Designing a minibinder against "Protein required for attachment to host cells"

Target sequence: MKPIKTWIVLADAQTVRVAVNDGPGKGVYGHHVEGLVPPEVTELSDAPGMTNAPNGPNRGGISNPDLKGQAVAGFATDIVAYLDRFFQDSAFQRLVLIAPPAMLGVLRQTLSAPLRDALLGDMPKDLTHLPLDDLPAHLEDMMVV

Starting binder, 74 residues: ERFREYFNDPNDLSGRLFFLFGLPDLTIEEAREVARLFYERVREWFKDNPKIFEKFKRLMEKRFEEFLRRKEAQ

Predicted structure:
Amino acid sequence: MKPIKTWIVLADAQTVRVAVNDGPGKGVYGHHVEGLVPPEVTELSDAPGMTNAPNGPNRGGISNPDLKGQAVAGFATDIVAYLDRFFQDSAFQRLVLIAPPAMLGVLRQTLSAPLRDALLGDMPKDLTHLPLDDLPAHLEDMMVV
Amino acid sequence: ERFREYFNDPNDLSGRLFFLFGLPDLTIEEAREVARLFYERVREWFKDNPKIFEKFKRLMEKRFEEFLRRKEAQ
């Protein structure tokens, strides 16, 4: 019987962690994520005396919320590319996504077709701070860890 | 019989259950067939591990409740 590894992605706009389950009753352990760096987001007017007024012509006049949205989308794209690389190498067969609603929405939109087919659940919560020993209790509604 | 082949791997029961209950045209009678087949497989493979057996039972109950709520929203 081929083993089924499930990757549980815990993400927000600043952080990504990956937990791994090796089958029913096996619990979870951490996968060390390397090579993912969240994009920095700079507040508008982050230096005294500088103007950050929208350019004219104002086709690129982007506010602070829009810059954070672009950073979230960029980070989500990097996360999915990371997941695709490991999925192609058969490192895991099933996927769980746990992230705040805005980040989760972008992640779901960015998933490749193979990753969407591997998805077995998602959860709109920020659990990036959660000790892994506490994670199984949060997964009871979608898988047996 | 249509759903039986989906429950052929004890390590992927959760993934196959999620897939089947996500089918947009699944009827309530089909969902009951899925549940019966799922419980048949869980008993077959995990009857001697009551802790895991109960976790799968709880998982099915949650998935079925979610399915029923989705049908009520339609």

The site on the target, Protein required for attachment to host cells, consists mostly of loops. It brings together the N-terminus from Met1 to Ile4, the turn from Gly23 to Gly25, the strand residue Arg94, Leu119 and Leu120, and the tail from Glu140 to Val145. In the starting design, a binder loop spanning residues 9 to 12 lies by the target's N-terminus and Arg94. The binder's second helix meets the target's leucines and Met143, while its fourth runs along the turn and tail. Every structure here is computed, and every effect on binding reflects a structure prediction model's assessment of the interface rather than a measurement.

1. What does asparagine in place of Asp9 do in the binder's loop? Prediction: It is expected to strengthen binding greatly, and this candidate becomes the running best. Aspartate rests against target Met1, whereas asparagine hydrogen bonds to the backbone of target Lys2. The side chains are nearly the same size, but the amide is neutral and can donate a hydrogen bond, which a carboxylate cannot. That probably suits it to this stretch of target backbone.

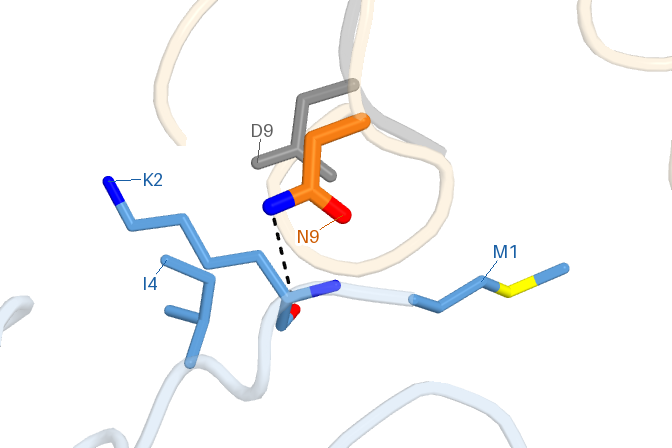
Asparagine (orange) in place of binder Asp9 (gray), with target Met1, Lys2 and Ile4 in blue. Each close-up shows one of several predicted models, with close polar atoms joined by dashes; only those that persist from model to model count as bonds in the text.

2. What follows from phenylalanine in place of Asn9, isoleucine in place of Phe56 and lysine in place of Arg63? Prediction: The candidate ranks far worse. In the running best, Asn9 bonds to target Lys2, Phe56 sits against target Pro24 and Val144, and Arg63 hydrogen bonds to the backbone of target Leu120 and Met142. The changed binder cannot be placed reliably on the target. Any of these interactions might have suffered, so no single change can be blamed.

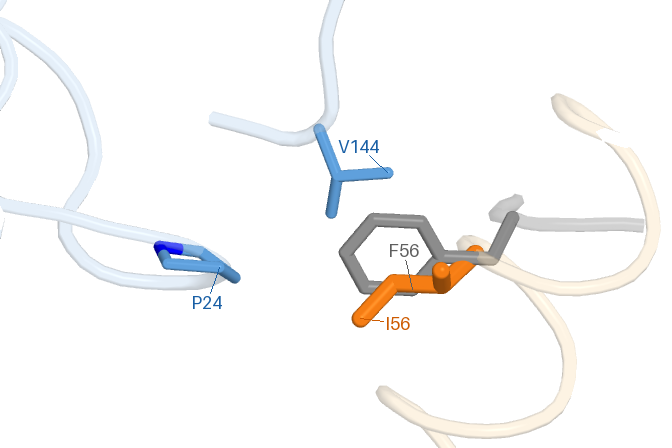
Isoleucine in place of binder Phe56, with target Pro24 and Val144.

3. How does the binder fare with proline in place of Lys47, in the loop between its third and fourth helices? Prediction: It ranks worse. Neither residue keeps in contact with the target, yet binder Phe18 loses target Leu119 and binder Ile52 loses target Gly25. Proline restricts the backbone, so it may alter how the helices are presented.

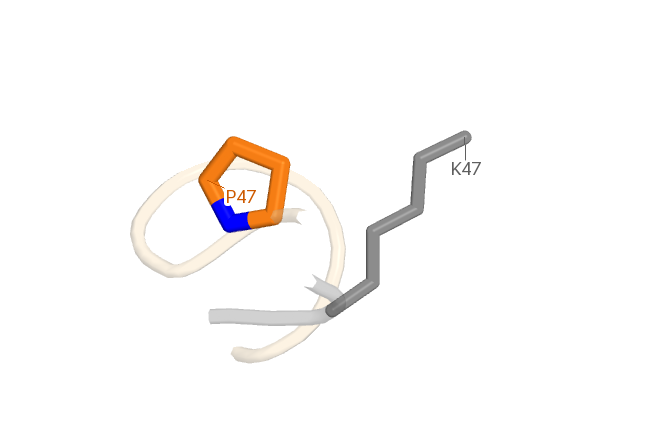
Proline in place of binder Lys47, with no target residue near enough to draw.

4. What about proline in place of Asp12, methionine in place of Phe56 and tyrosine in place of Arg63? Prediction: Modelled binding weakens sharply, and no dependable arrangement of the complex emerges. Asp12 in the running best lies against target Ile4 and forms a salt bridge with target Arg94, which proline cannot do. The ring at binder position 56 and the backbone-bonding arginine at 63 disappear too, leaving the individual costs unresolved.

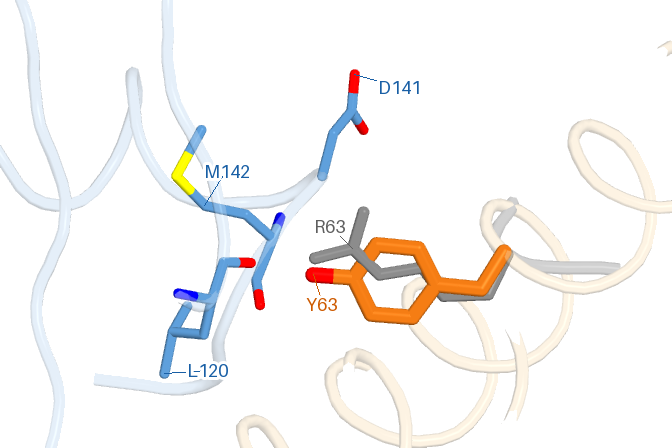
Tyrosine in place of binder Arg63, laid onto the earlier design's pose, with target Leu120, Asp141 and Met142.

5. What does methionine in place of Phe56 do alone? Prediction: The change is computed to diminish binding. From the fourth helix, methionine reaches the same target residues as phenylalanine, Pro24 and Val144, so the contact partners do not explain the loss. A flat, rigid ring may fit against proline and valine more snugly than a flexible chain does.

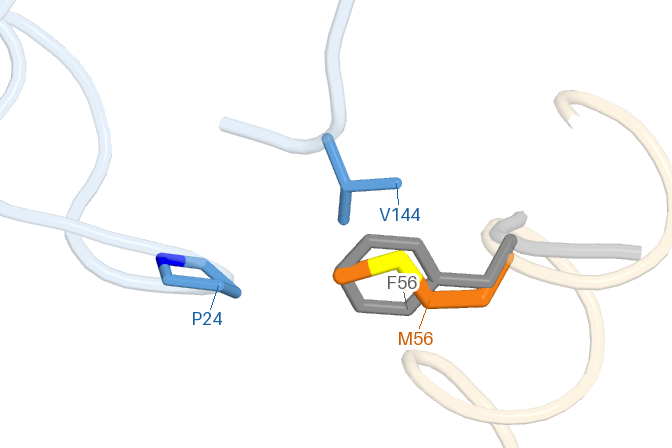
Methionine in place of binder Phe56, beside target Pro24 and Val144.

6. What if the fourth helix takes phenylalanine in place of Ile52, glutamine in place of Lys55 and alanine in place of Arg63? Prediction: This candidate ranks far worse. Position 52 keeps target Gly25 but trades Pro24 for Val144, which glutamine at 55 also touches, as lysine does. Alanine cannot supply Arg63's hydrogen bonds to the target backbone. Elsewhere, binder Ser14 loses target Met143, and binder Phe18 exchanges target Leu119 for Met142. The interface seems to shift, though the responsible change is not isolated.

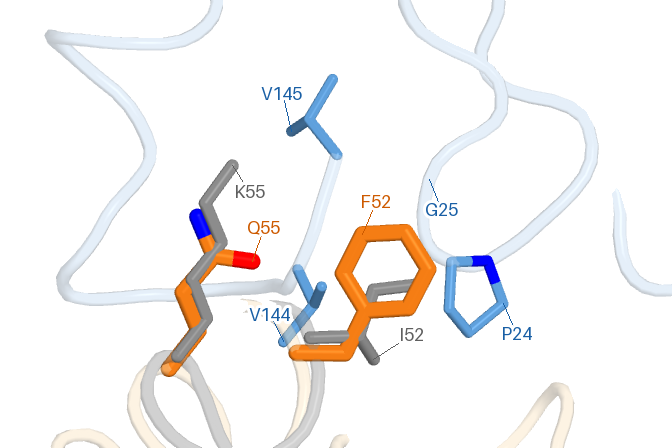
Phenylalanine in place of binder Ile52 and glutamine in place of Lys55, with target Pro24, Gly25, Val144 and Val145.

7. How do asparagine in place of Asp12, tyrosine in place of Arg16 and isoleucine in place of Arg63 work together? Prediction: They are expected to weaken binding greatly, and the binder's placement is uncertain. Binder Arg16 sits near target Arg94, so removing its positive charge could ease repulsion. But asparagine gives up the salt bridge to that same arginine, and isoleucine has no side-chain donor for the target backbone. Those losses plausibly outweigh any relief.

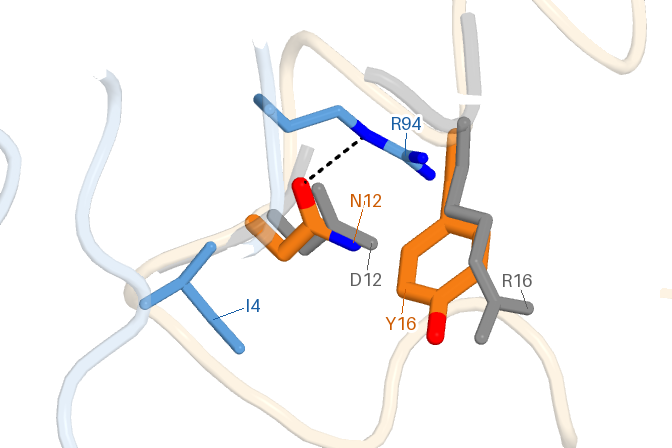
Asparagine in place of binder Asp12 and tyrosine in place of Arg16, with target Ile4 and Arg94.

8. What comes of leucine in place of Phe46, tryptophan in place of Phe56 and glutamine in place of Arg58? Prediction: The result ranks far worse, with no trustworthy model of the complex. In the running best, both phenylalanines touch target Pro24, and Arg58 forms salt bridges with target Glu140 and Asp141. The candidate reshapes the nonpolar surface facing the proline and removes a charge that complements the acidic tail. Either could be costly.

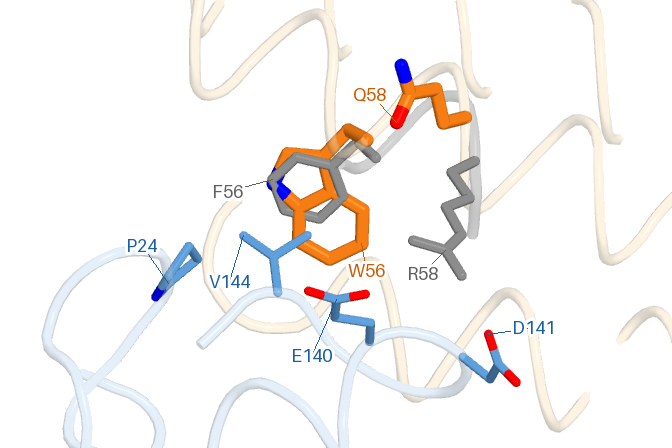
Tryptophan in place of binder Phe56 and glutamine in place of Arg58, with target Pro24, Glu140, Asp141 and Val144.

9. What happens with alanine in place of Pro10, aspartate in place of Asn11 and proline in place of Gly15? Prediction: Computed binding diminishes steeply, and the binder finds no clear position. In the running best, Pro10 leans on target Met1, Asn11 touches target Ile4 and bonds to the backbone of target Lys2, and Gly15 grazes target Arg94 and Leu120. A looser loop, an added charge and a proline in the second helix are all possible causes.

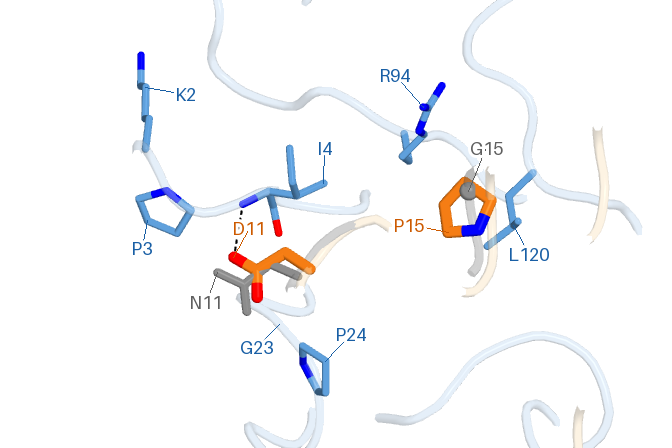
Aspartate in place of binder Asn11 and proline in place of Gly15, with target residues including Lys2, Ile4, Arg94 and Leu120.

10. How does aspartate in place of Asn11 fare by itself? Prediction: It ranks worse. Aspartate still lies against target Ile4, but the hydrogen bond to the backbone of target Lys2 is gone. As at binder position 9, an amide appears to serve this backbone better than an acid of similar shape.

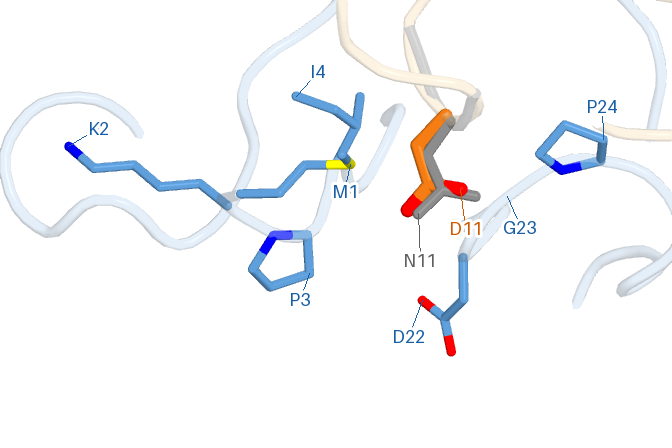
Aspartate in place of binder Asn11, with target Met1 to Ile4 and Asp22 to Pro24.

11. What is the effect of isoleucine in place of Gly15, in the second helix? Prediction: Binding is expected to weaken greatly. Glycine only brushes target Arg94 and Leu120, and with isoleucine the complex cannot be modelled with confidence. The likely reason is space: where a helix passes close to the target, a bulky branched side chain can hold the surfaces apart.

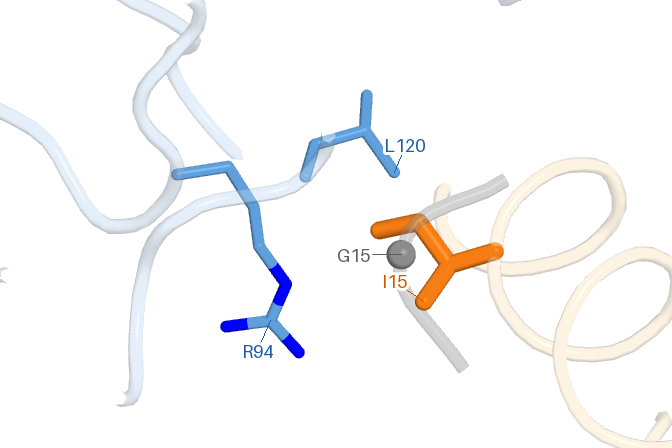
Isoleucine in place of binder Gly15, with target Arg94 and Leu120.

12. How does glutamate in place of Asn9 compare? Prediction: The candidate ranks worse. The hydrogen bond to target Lys2 disappears, and glutamate finds no lasting partner. Binder Ser14 gains target Leu120 and binder Arg16 is no longer close to target Arg94, but binder Phe18 and Phe46 lose target Leu119 and Pro24, respectively. Both acids now trail asparagine here, which supports a preference for a neutral hydrogen bond donor.

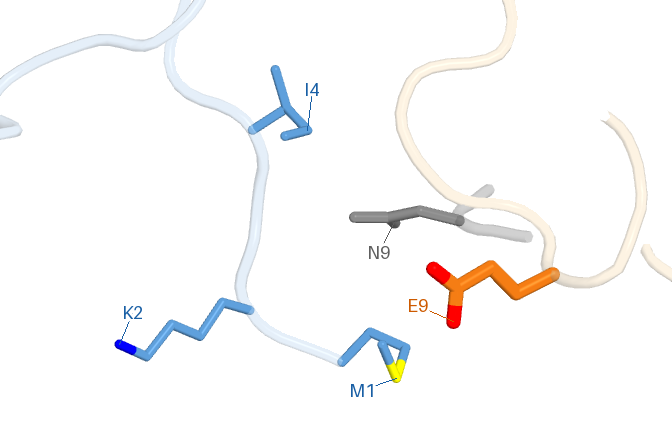
Glutamate in place of binder Asn9, with target Met1, Lys2 and Ile4.

13. What does threonine in place of Ile52 do in the fourth helix? Prediction: It diminishes modelled binding. Isoleucine presses against target Pro24 and Gly25, while threonine only skims them and target Val144. Threonine keeps the branched shape but is smaller and more polar, so it probably covers this turn less well.

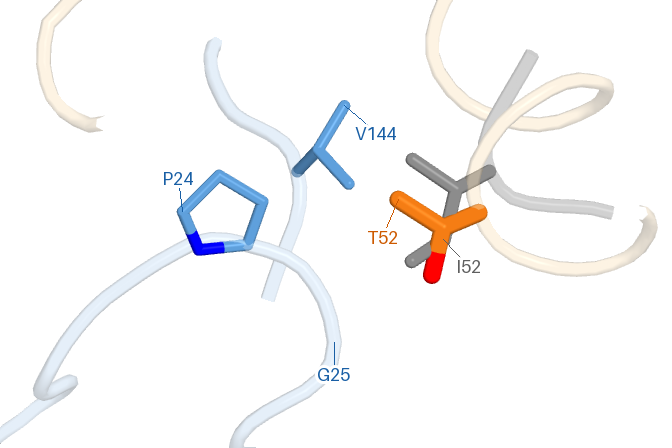
Threonine in place of binder Ile52, with target Pro24, Gly25 and Val144.

14. What if the loop carries aspartate in place of Pro10? Prediction: The binder ranks far worse. Proline's contact with target Met1 goes, as do the hydrogen bonds from binder Asn9 to target Lys2 and from binder Arg63 to target Leu120. Binder Phe18 also leaves target Leu119. New packing of binder Asp12 against target Arg94 and binder Trp45 against target Met1 does not compensate. Proline's rigidity may hold the loop in a shape that seats the wider interface.

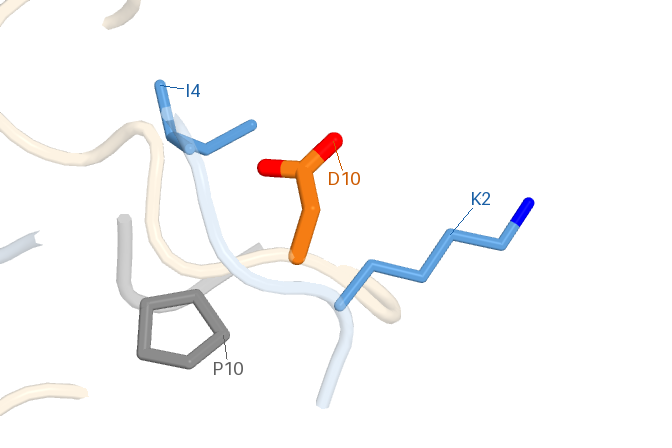
Aspartate in place of binder Pro10, the old binder laid onto the new pose, with target Lys2 and Ile4.

15. What does leucine in place of Phe18 do in the second helix? Prediction: It is computed to boost binding, and it joins Asn9 in the running best. Phenylalanine touches target Leu119 and Leu120, whereas leucine touches only Leu120. The contacts alone do not explain the gain, but a smaller aliphatic side chain may settle more comfortably against this nonpolar loop.

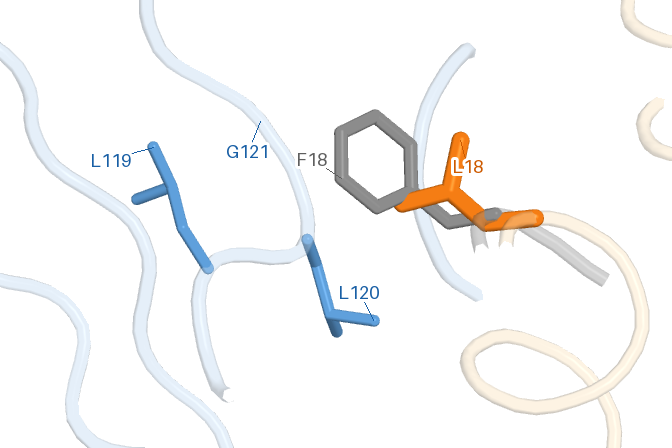
Leucine in place of binder Phe18, with target Leu119, Leu120 and Gly121.

16. What about methionine in place of Phe56, leucine in place of Phe64 and alanine in place of Glu72, all in the fourth helix? Prediction: Together they rank worse. Methionine retains target Pro24 and Val144, and positions 64 and 72 have no consistent target partner before or after. Binder Ser14 loses target Met143, however, and binder Lys62 loses a salt bridge with target Asp141. The result agrees with methionine's earlier showing alone, though the other changes may contribute.

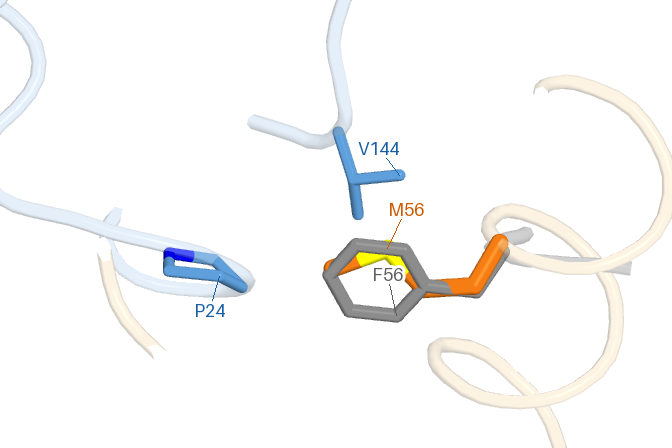
Methionine in place of binder Phe56, with target Pro24 and Val144.

17. How does the binder respond to glycine in place of Ala31, in its third helix? Prediction: Expected binding is essentially unchanged, and the running best keeps alanine. Neither residue engages the target. Glycine often destabilizes a helix, but any such cost does not show in this assessment of the interface.

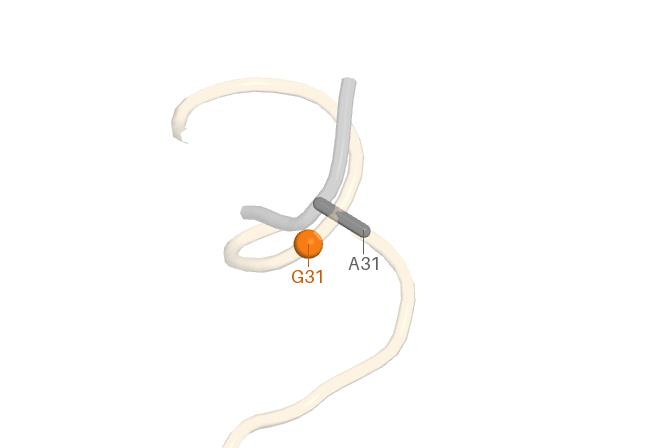
Glycine in place of binder Ala31, with no target residue near enough to draw.

18. What follows from lysine in place of binder Arg2, valine in place of Leu37 and tyrosine in place of Trp45? Prediction: The candidate ranks better, and all three changes enter the running best. Position 2 lies at the binder's N-terminus and the others in its third helix. None holds a steady contact with the target before or after, so the contacts leave the gain unexplained. An indirect effect on the binder's shape is possible, but no one change can be credited.

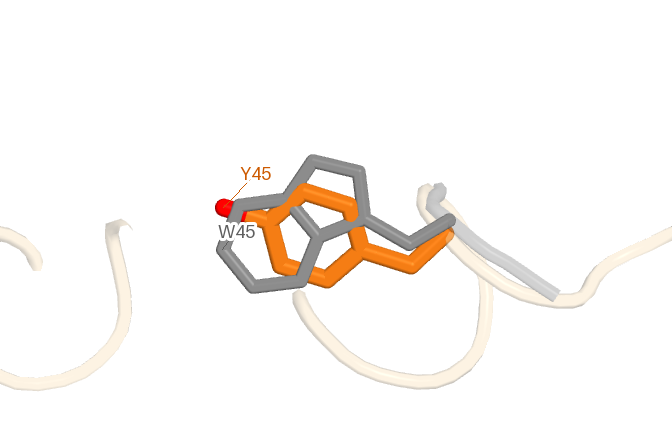
Tyrosine in place of binder Trp45, with no target residue near enough to draw.

19. What is the effect of isoleucine in place of Phe46, in the third helix? Prediction: Modelled binding weakens greatly. Phenylalanine rests on target Pro24, while isoleucine makes no sustained contact. Binder Ile52 also loses that proline, and binder Ser14 loses target Met143. The ring seems both to reach the target's turn and to support the packing around it, which a shorter, branched side chain may be unable to do.

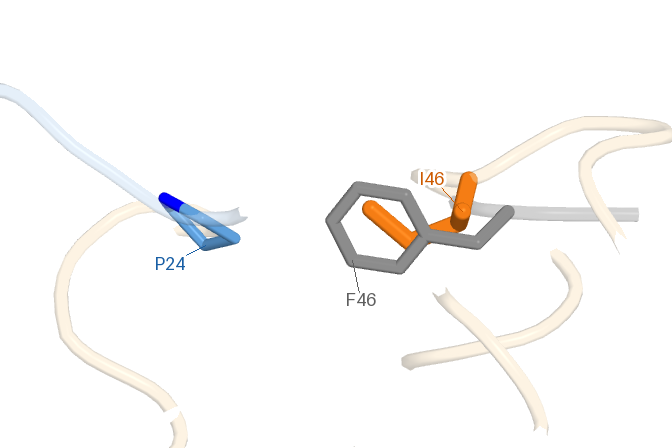
Isoleucine in place of binder Phe46, with target Pro24.

The best design overall is candidate 18, which carries Lys2, Asn9, Leu18, Val37 and Tyr45. It ranks far better than the starting binder, and its interface is predicted with confidence.

Final sequence: EKFREYFNNPNDLSGRLLFLFGLPDLTIEEAREVARVFYERVREYFKDNPKIFEKFKRLMEKRFEEFLRRKEAQ

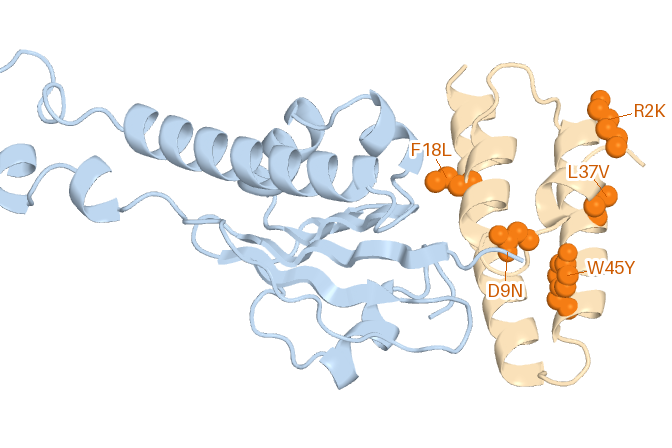
The whole final complex, with the target pale blue, the binder pale orange and the side chains that differ from the start as orange spheres.

At the target's N-terminus, the predictions favor a binder loop with neutral amides on either side of a proline: Asn9 to bond with the backbone of target Lys2, Pro10 against target Met1, and Asn11 against target Ile4. In the binder's second helix, they favor glycine at 15, apparently to leave room, and leucine over phenylalanine at 18, against target Leu120. Around target Pro24 they favor a nonpolar cluster, with phenylalanine at binder positions 46 and 56 and isoleucine at 52.

The favored design also keeps Asp12 paired with target Arg94 and Arg63 bonded to the backbone of target Leu120. Candidates that replace either rank far worse, but always carry other changes, so the case for each is less direct. Binder Ser14, Lys55, Leu59 and Lys62 line the target's tail, with their individual preferences untested.

The predictions argue against acids at binder positions 9 to 11, bulk at 15, proline at 47, a small polar residue at 52, and aliphatic or flexible substitutes for the rings at 46 and 56.